Substitutions in an antibody Fv designed against RsfS

The target was ribosomal silencing factor RsfS from Actinomycetota: MKSQWIELALQAINDKLGEETSVVDVGDVIGITDHFVITCGRNTRQVRAIVEEIEDAIKKGTGPSPRRIEGLTDFKWVLMDYGDFVVHVFDLKEHEHYQLDKLWSDAPTEKIV

The starting Fv, with VH and VL each numbered sequentially, was: VH: QVQLVQSGAEVKKPGASVKVSCKASGYGASKAPIHWVRQAPGQGLEWMGYINPARGTTKYNEKFKGKATMTSDTSASTAYMELSSLRSDDTAVYYCARVSLRPLLPLLYWGQGTTVTVSS VL: DIVMTQSPSTLSASVGDRVTITCKASQSVSPWLAWYQQKPGKAPKLLISDATRLQSGVPSRFSGSGSGTEFTLTISSLQPDDFATYFCQQRQNLIYTFGQGTKLEIK

Backbone model:
Amino acid sequence: MKSQWIELALQAINDKLGEETSVVDVGDVIGITDHFVITCGRNTRQVRAIVEEIEDAIKKGTGPSPRRIEGLTDFKWVLMDYGDFVVHVFDLKEHEHYQLDKLWSDAPTEKIV
Amino acid sequence: QVQLVQSGAEVKKPGASVKVSCKASGYGASKAPIHWVRQAPGQGLEWMGYINPARGTTKYNEKFKGKATMTSDTSASTAYMELSSLRSDDTAVYYCARVSLRPLLPLLYWGQGTTVTVSS
Amino acid sequence: DIVMTQSPSTLSASVGDRVTITCKASQSVSPWLAWYQQKPGKAPKLLISDATRLQSGVPSRFSGSGSGTEFTLTISSLQPDDFATYFCQQRQNLIYTFGQGTKLEIK
């Protein structure tokens, strides 16, 4: 069961032109969260814009603040921990480095167009 | 702040069983999967599998199916690994470990290890 | 099953030396390869994740490189604290496989 805040995050990602966006059901392998929301910005400036828009959109929808955020020093890979889901925002170079399909090929994945 | 504290050393005879505990504290302690890793004397590391207390699921390295049984007590934030029908080649240090989310899923947090000695 | 093979099995070196340890996989594991350091009586410590990503708090003299089936851990100027056993480890499909280890000894 997806968190209701994931849809606001996906809309925010879309509004800021995030690419390679997916939602991965990781509950069976991670435990402390149910879904990863993964997306990519072309550069660190766009990564920052996506991160800020996700936070703003969920706040405006009366949703929670993230429990923690990591990666704000350089915006190459930002993790936003909302508890029931975790958002990963990569810049293009970091995203190309990680072949995520090879890490959890069996996890149910919804790719967002 | 994530910490894993394991039960003390065990000396067992062949044919007995042993149950090693791993108490987690810190972020996600009651929900995060606990991995188990074996190291025989003078040998390398072998991944045994994990238990996911949030879903009640396990994943075993095939080598250890039937030998190891992983369980958890979520109210105590404690994972257990039980070895049955002990043999002398089960003598090893057994570690528990947790993965991180950033970086993605390496074994980052480790318990101190529990030495299990099987001798007659 | 993926087999991870390290070379050399044992390496003797002096403080200040540049040392290189190689890890070879039976099939591509890129980038899901980590390096660990282990001292006698202690749990392994993560040094490098994801082939090249230096773990927080690990000295910059440690570096990882490689892709596909062949990976290298380099220590640019060996320090006394670096004499230990080193393991590579792959984690594709969340199946964790360690190399057999490389013992780095003082010469």

Nothing was tested at the bench; every structure and every effect on binding here was a model's prediction.

The VH Y27→R substitution seemed to do essentially nothing to predicted binding. In CDR-H1, the tyrosine had rested against target I32 and hydrogen bonded to target D81. Arginine instead lay against target R68, close to a like charge. New contacts from VH P33 and Y50 may have offset that trade. The starting Fv remained the working design.

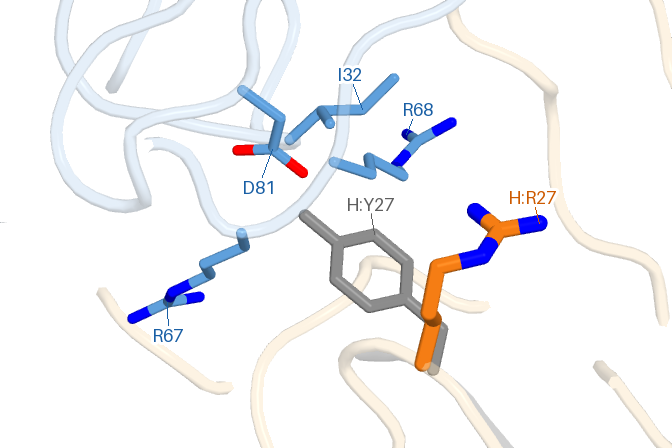
VH Y27→R beside target I32, R68 and D81, with the old side chain gray, the new one orange and target residues blue. Each close-up shows one of several predicted models, with close polar atoms joined by dashes; the text counts only contacts that most of the models share.

With VH G28→E, R55→S, R102→G and L104→I, the modelled complex seemed far more loosely bound. VH R55 in CDR-H2 had formed salt bridges with target D28 and D34. In CDR-H3, R102 had paired with target E70, and L104 had sat among target F36, W77, L103 and W104. Removing the arginines plausibly cost charge complementarity, but no reliable pose emerged and no single substitution could be blamed.

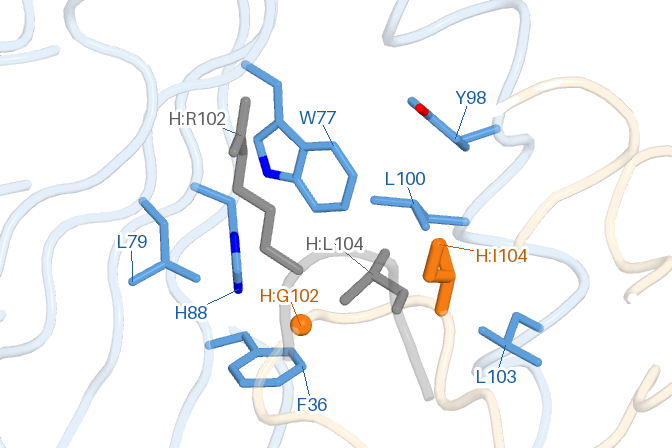
VH L104→I and R102→G near target F36, W77, L79 and L103.

Binding to the target under VH K31→G was predicted to be preserved. The CDR-H1 lysine had leaned on target I32, whereas glycine only grazed target I30, G31 and I32. The lysine apparently contributed little, and the substitution was not kept.

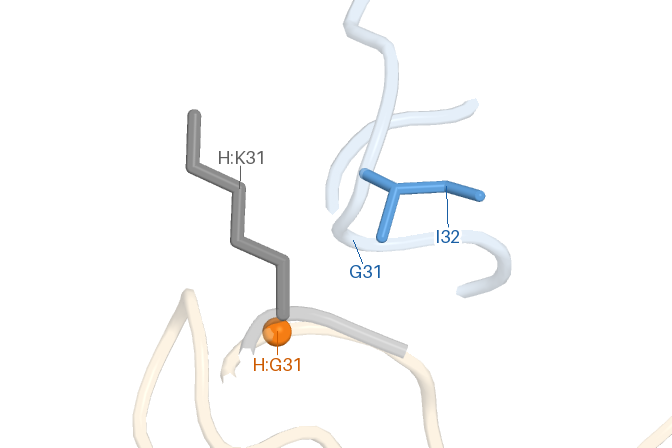
VH K31→G beside target G31 and I32.

The VL P31→N substitution made no clear difference to computed binding. This CDR-L1 proline had lain across target H97, Y98 and Q99. Asparagine concentrated on H97, hydrogen bonding to its backbone and side chain, while neighbouring VL S30 picked up target Q99. Polar contacts seemed to replace packing about evenly, and proline stayed.

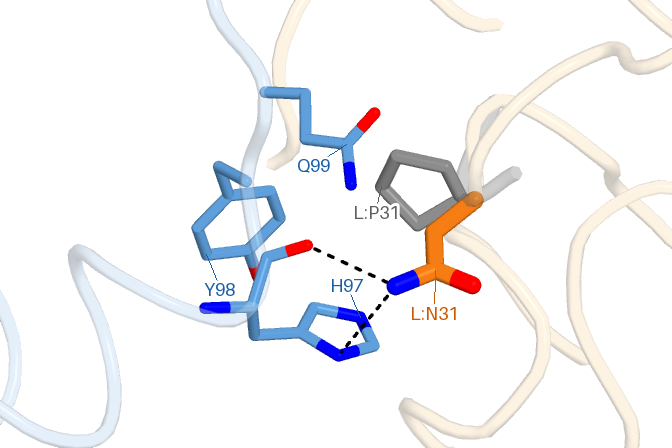
VL P31→N with target H97, Y98 and Q99.

With VL W32→Y, the predicted complex seemed more tightly bound. The CDR-L1 tryptophan had covered target Y98, Q99, L100, K102 and L103 and hydrogen bonded to the Q99 backbone. Tyrosine kept the packing against target Y98, K102 and L103 and bonded to the Y98 backbone instead. Although it touched less of the target, the smaller ring and its hydroxyl may have fitted this surface better. This became the working design.

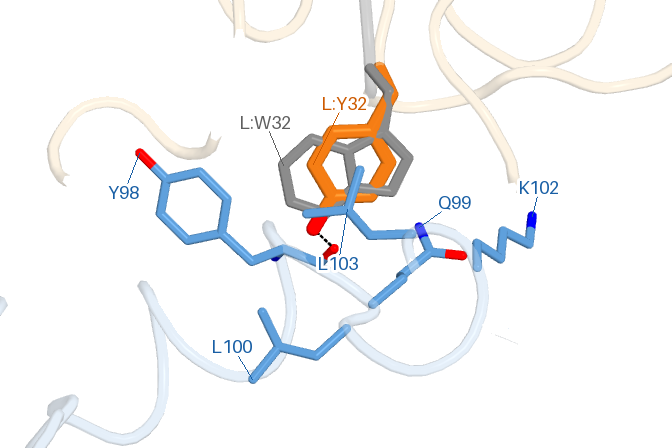
VL W32→Y among target Y98, Q99, L100, K102 and L103.

Binding under VH P103→V was predicted to be severely impaired. Both residues only brushed target W77, so direct contact did not explain it. Elsewhere, target L103 lost its packing with VH L105 and its backbone hydrogen bond with VL N93. Proline restricts the backbone, and it may have held CDR-H3 in a shape that positioned its neighbours.

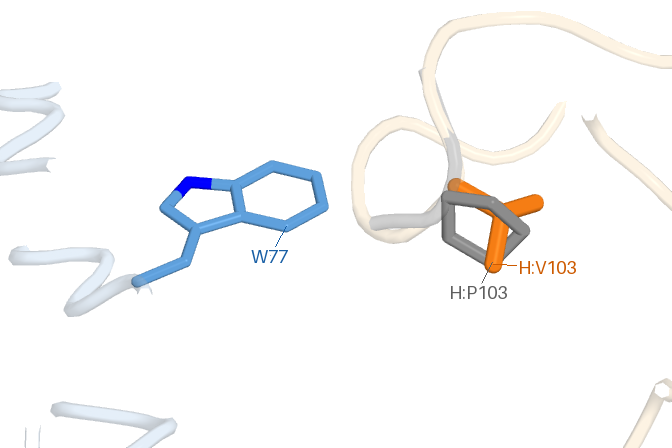
VH P103→V next to target W77.

Combining VH L105→E with VL S30→G, D50→R and N93→Y seemed to hurt predicted binding badly. VH L105 had occupied a hydrophobic patch of target I30, L103 and W104, where a carboxylate would probably be costly to bury. VL S30 had hydrogen bonded to target K102, VL D50 had touched target Y98, and VL N93 had bonded to target K102, L103 and S105. The Fv could not be placed with confidence, leaving the cause unresolved.

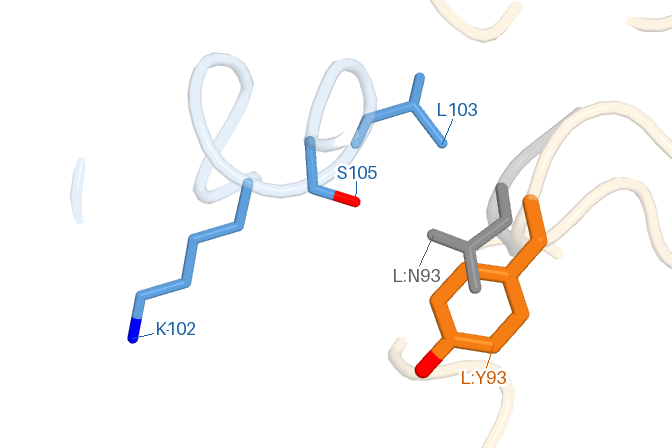
VL N93→Y with target K102, L103 and S105.

With VL L94→G, the computed complex seemed much looser. The CDR-L3 leucine had packed against target V29 and L103 and shared a backbone hydrogen bond with L103. Glycine hardly reached L103, and the bond disappeared. Since glycine can make the same backbone bond, the leucine side chain probably helped hold the loop in position for it.

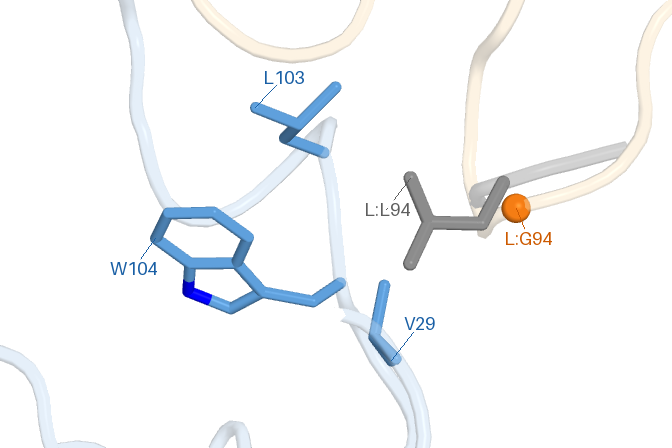
VL L94→G near target V29, L103 and W104.

Under VH K31→S, R55→N and P103→A together with VL Y32→P, predicted binding was greatly impaired, and no trustworthy pose was found. The design gave up the salt bridges from VH R55 to target D25, D28 and D34, the VL ring against target Y98, K102 and L103, and the CDR-H3 proline. Any of these losses could have mattered.

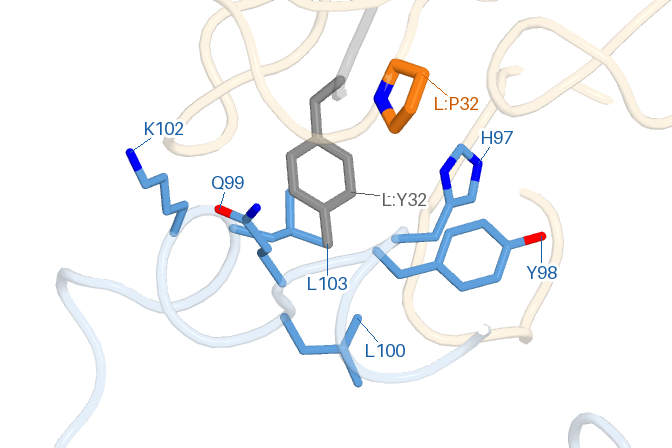
VL Y32→P with target Y98, Q99, K102 and L103.

The VL L94→D substitution seemed to hurt modelled binding a great deal. Aspartate still touched target V29 but lost both the packing and the backbone bond with target L103, and VL R53 lost its salt bridge to target E94. A short, charged side chain presumably suited this nonpolar spot poorly and, like glycine alone, failed to seat the backbone.

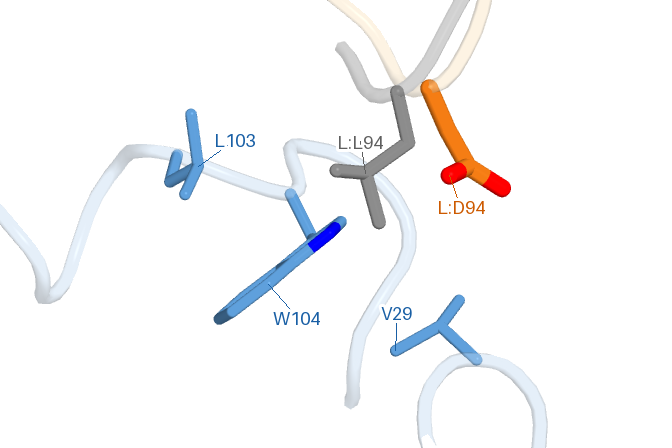
VL L94→D near target V29, L103 and W104.

With VH K31→R and P33→V plus VL Q92→L and L94→G, the predicted complex seemed about as tightly bound as the working design. VH R31 gained salt bridges to target D34 and D84, and VH V33 gained a backbone hydrogen bond to target I30. VL L92 touched target K102, as glutamine had. This time VL G94 kept its backbone bond to target L103, although the leucine's packing was gone. That retained bond, the CDR-H1 gains, or both may have cushioned a substitution that was so costly alone. None was carried forward from this design.

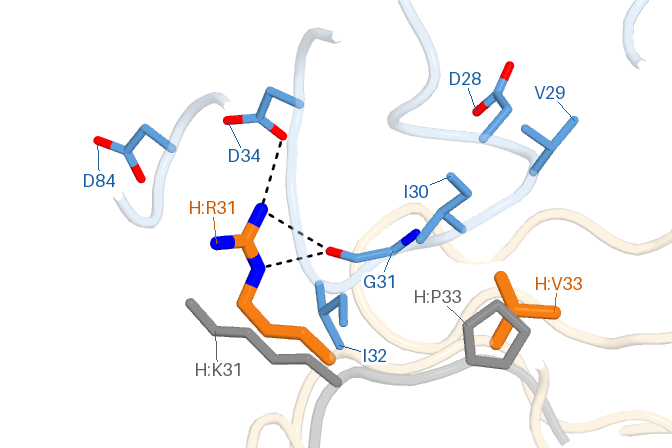
VH K31→R and P33→V with target V29, I30, G31, I32, D34 and D84.

Binding under VL D50→F was computed to be strongly impaired. The CDR-L2 aspartate had touched target Y98, and phenylalanine added target H97. Over in CDR-H3, however, VH L101 lost target F36 and VH L105 lost target L103. The bulky ring may have shifted the Fv enough to loosen more valuable hydrophobic packing.

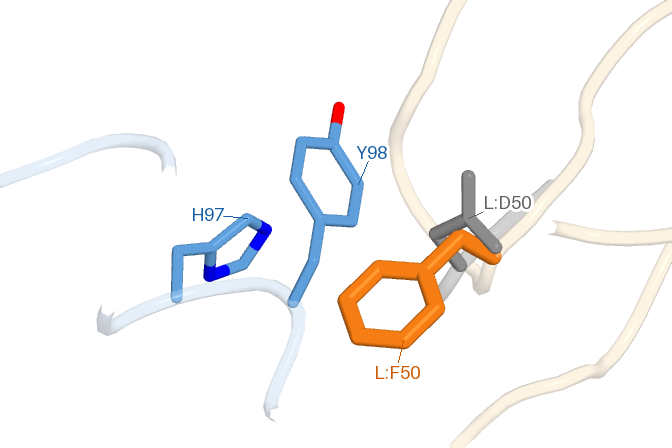
VL D50→F beside target H97 and Y98.

The set of VH P33→N, Y50→G, L101→F and L105→I seemed to hurt predicted binding severely. The original residues had together covered target V29, I30, F36, L103 and W104. Reshaping so much nonpolar surface at once probably spoiled the fit, but there was no dependable pose to show how.

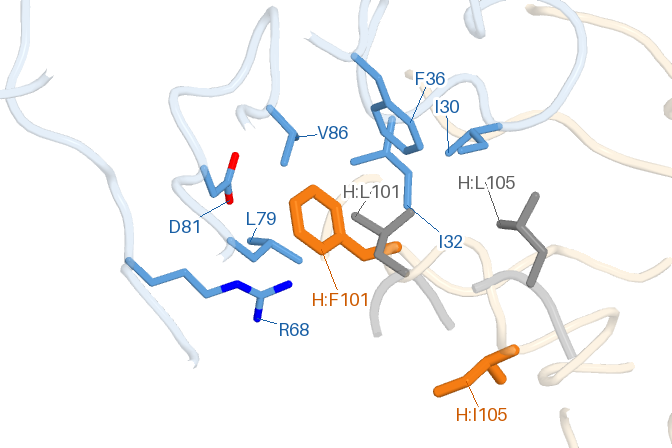
VH L101→F and L105→I near target I30, I32, F36 and L79.

With VH L104→Y and L105→I plus VL P31→N and Y32→W, the modelled complex seemed far less tightly bound. VH Y104 kept target W77 and L103 and added L100, but VH I105 only skimmed the patch that leucine had filled, and VH L101 lost target I30 and F36. VL N31 bonded to the target H97 backbone, while VL W32 packed only against target L103. Isoleucine branches closer to the backbone and may have fitted poorly, though only the tryptophan had separately been shown to be less favourable.

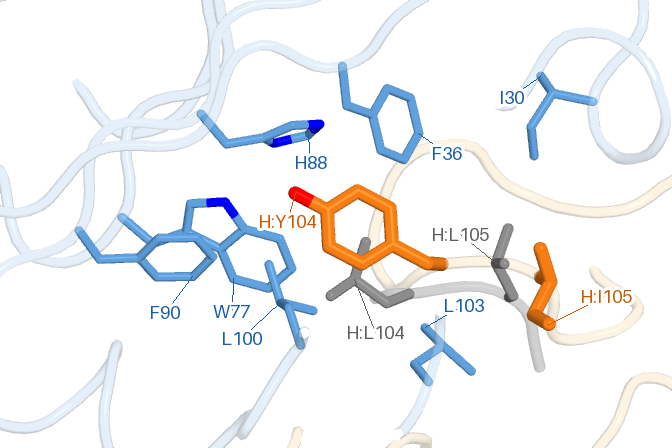
VH L104→Y and L105→I among target I30, F36, W77, L100 and L103.

Binding under VH V99→I was predicted to be improved. At the base of CDR-H3, valine had made no consistent target contact, and isoleucine only just reached target V29. The contacts did not really explain the gain, though the extra carbon may have filled space beneath the loop. The substitution joined VL Y32 in the working design.

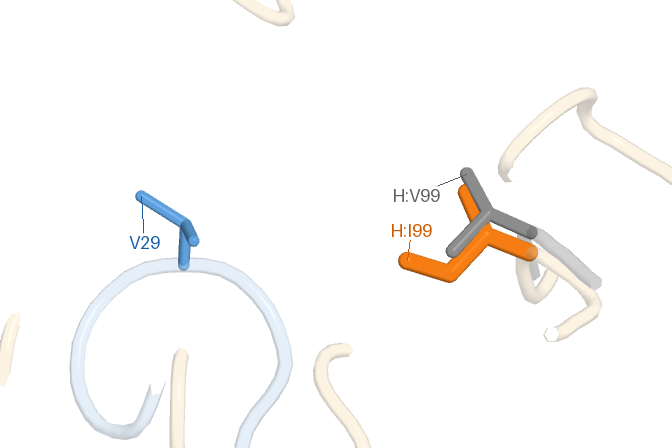
VH V99→I near target V29.

Together, VH K31→R, A32→G, P33→V and A54→S seemed to help predicted binding. VH R31 kept the lysine's contact with target I32, adding a hydrogen bond to the target G31 backbone and salt bridges to target D34 and D84. VH V33 packed against target V29 as well as I30 and formed a backbone bond with I30, plausibly because valine has the amide hydrogen that proline lacks. VH G32 made only glancing contact, like the alanine before it, and VH S54 lost the contact with target G31. Arginine and valine were the likeliest contributors, but neither was tested alone. All four substitutions were kept.

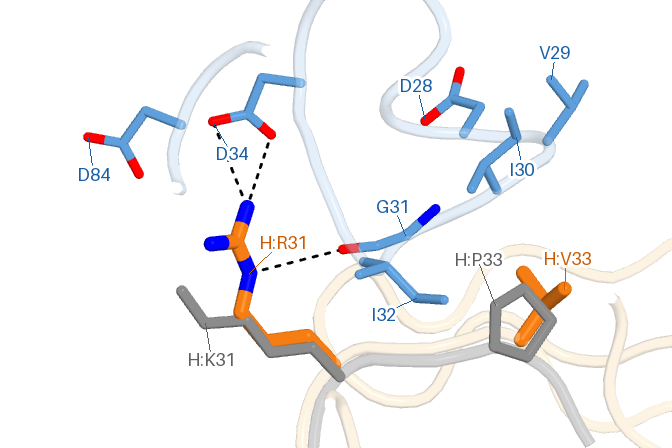
VH K31→R and P33→V against target V29, I30, G31, I32, D34 and D84.

The best design overall carried VH K31→R, A32→G, P33→V, A54→S and V99→I with VL W32→Y. It had a confidently modelled interface and was predicted to bind far better than the starting Fv.

Its sequence was: VH: QVQLVQSGAEVKKPGASVKVSCKASGYGASRGVIHWVRQAPGQGLEWMGYINPSRGTTKYNEKFKGKATMTSDTSASTAYMELSSLRSDDTAVYYCARISLRPLLPLLYWGQGTTVTVSS VL: DIVMTQSPSTLSASVGDRVTITCKASQSVSPYLAWYQQKPGKAPKLLISDATRLQSGVPSRFSGSGSGTEFTLTISSLQPDDFATYFCQQRQNLIYTFGQGTKLEIK

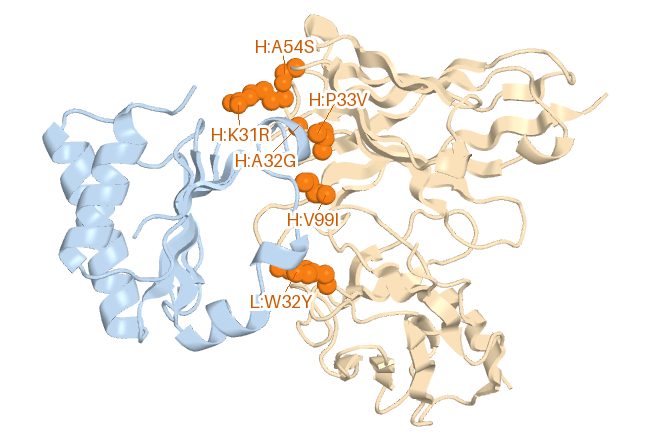
The whole final complex, with the target pale blue, the Fv pale orange and side chains that differ from the start as orange spheres.

Overall, the predictions favoured a binder with a closely fitted hydrophobic centre. Aliphatic side chains at VH V33, I99, L101, L104 and L105 and at VL L94 covered target V29, I30, F36, W77, L103 and W104. Around them, arginines met the target's acids: VH R31 at D34 and D84, VH R55 at D28 and D34, VH R102 at E70, and VL R53 at E94. Tyrosine was preferred to tryptophan at VL 32, and the favoured design made backbone hydrogen bonds from VH V33 to target I30 and from VL N93 and L94 to the stretch around target L103.

The predictions tolerated arginine at VH 27, glycine at VH 31 and asparagine at VL 31. They argued against valine in place of VH P103, a bulky ring at VL 50, and aspartate or an uncompensated glycine at VL 94. Every combination that replaced VH R55, R102 or L105 was also predicted to bind much worse, so those residues looked safest left alone, although none was changed in isolation.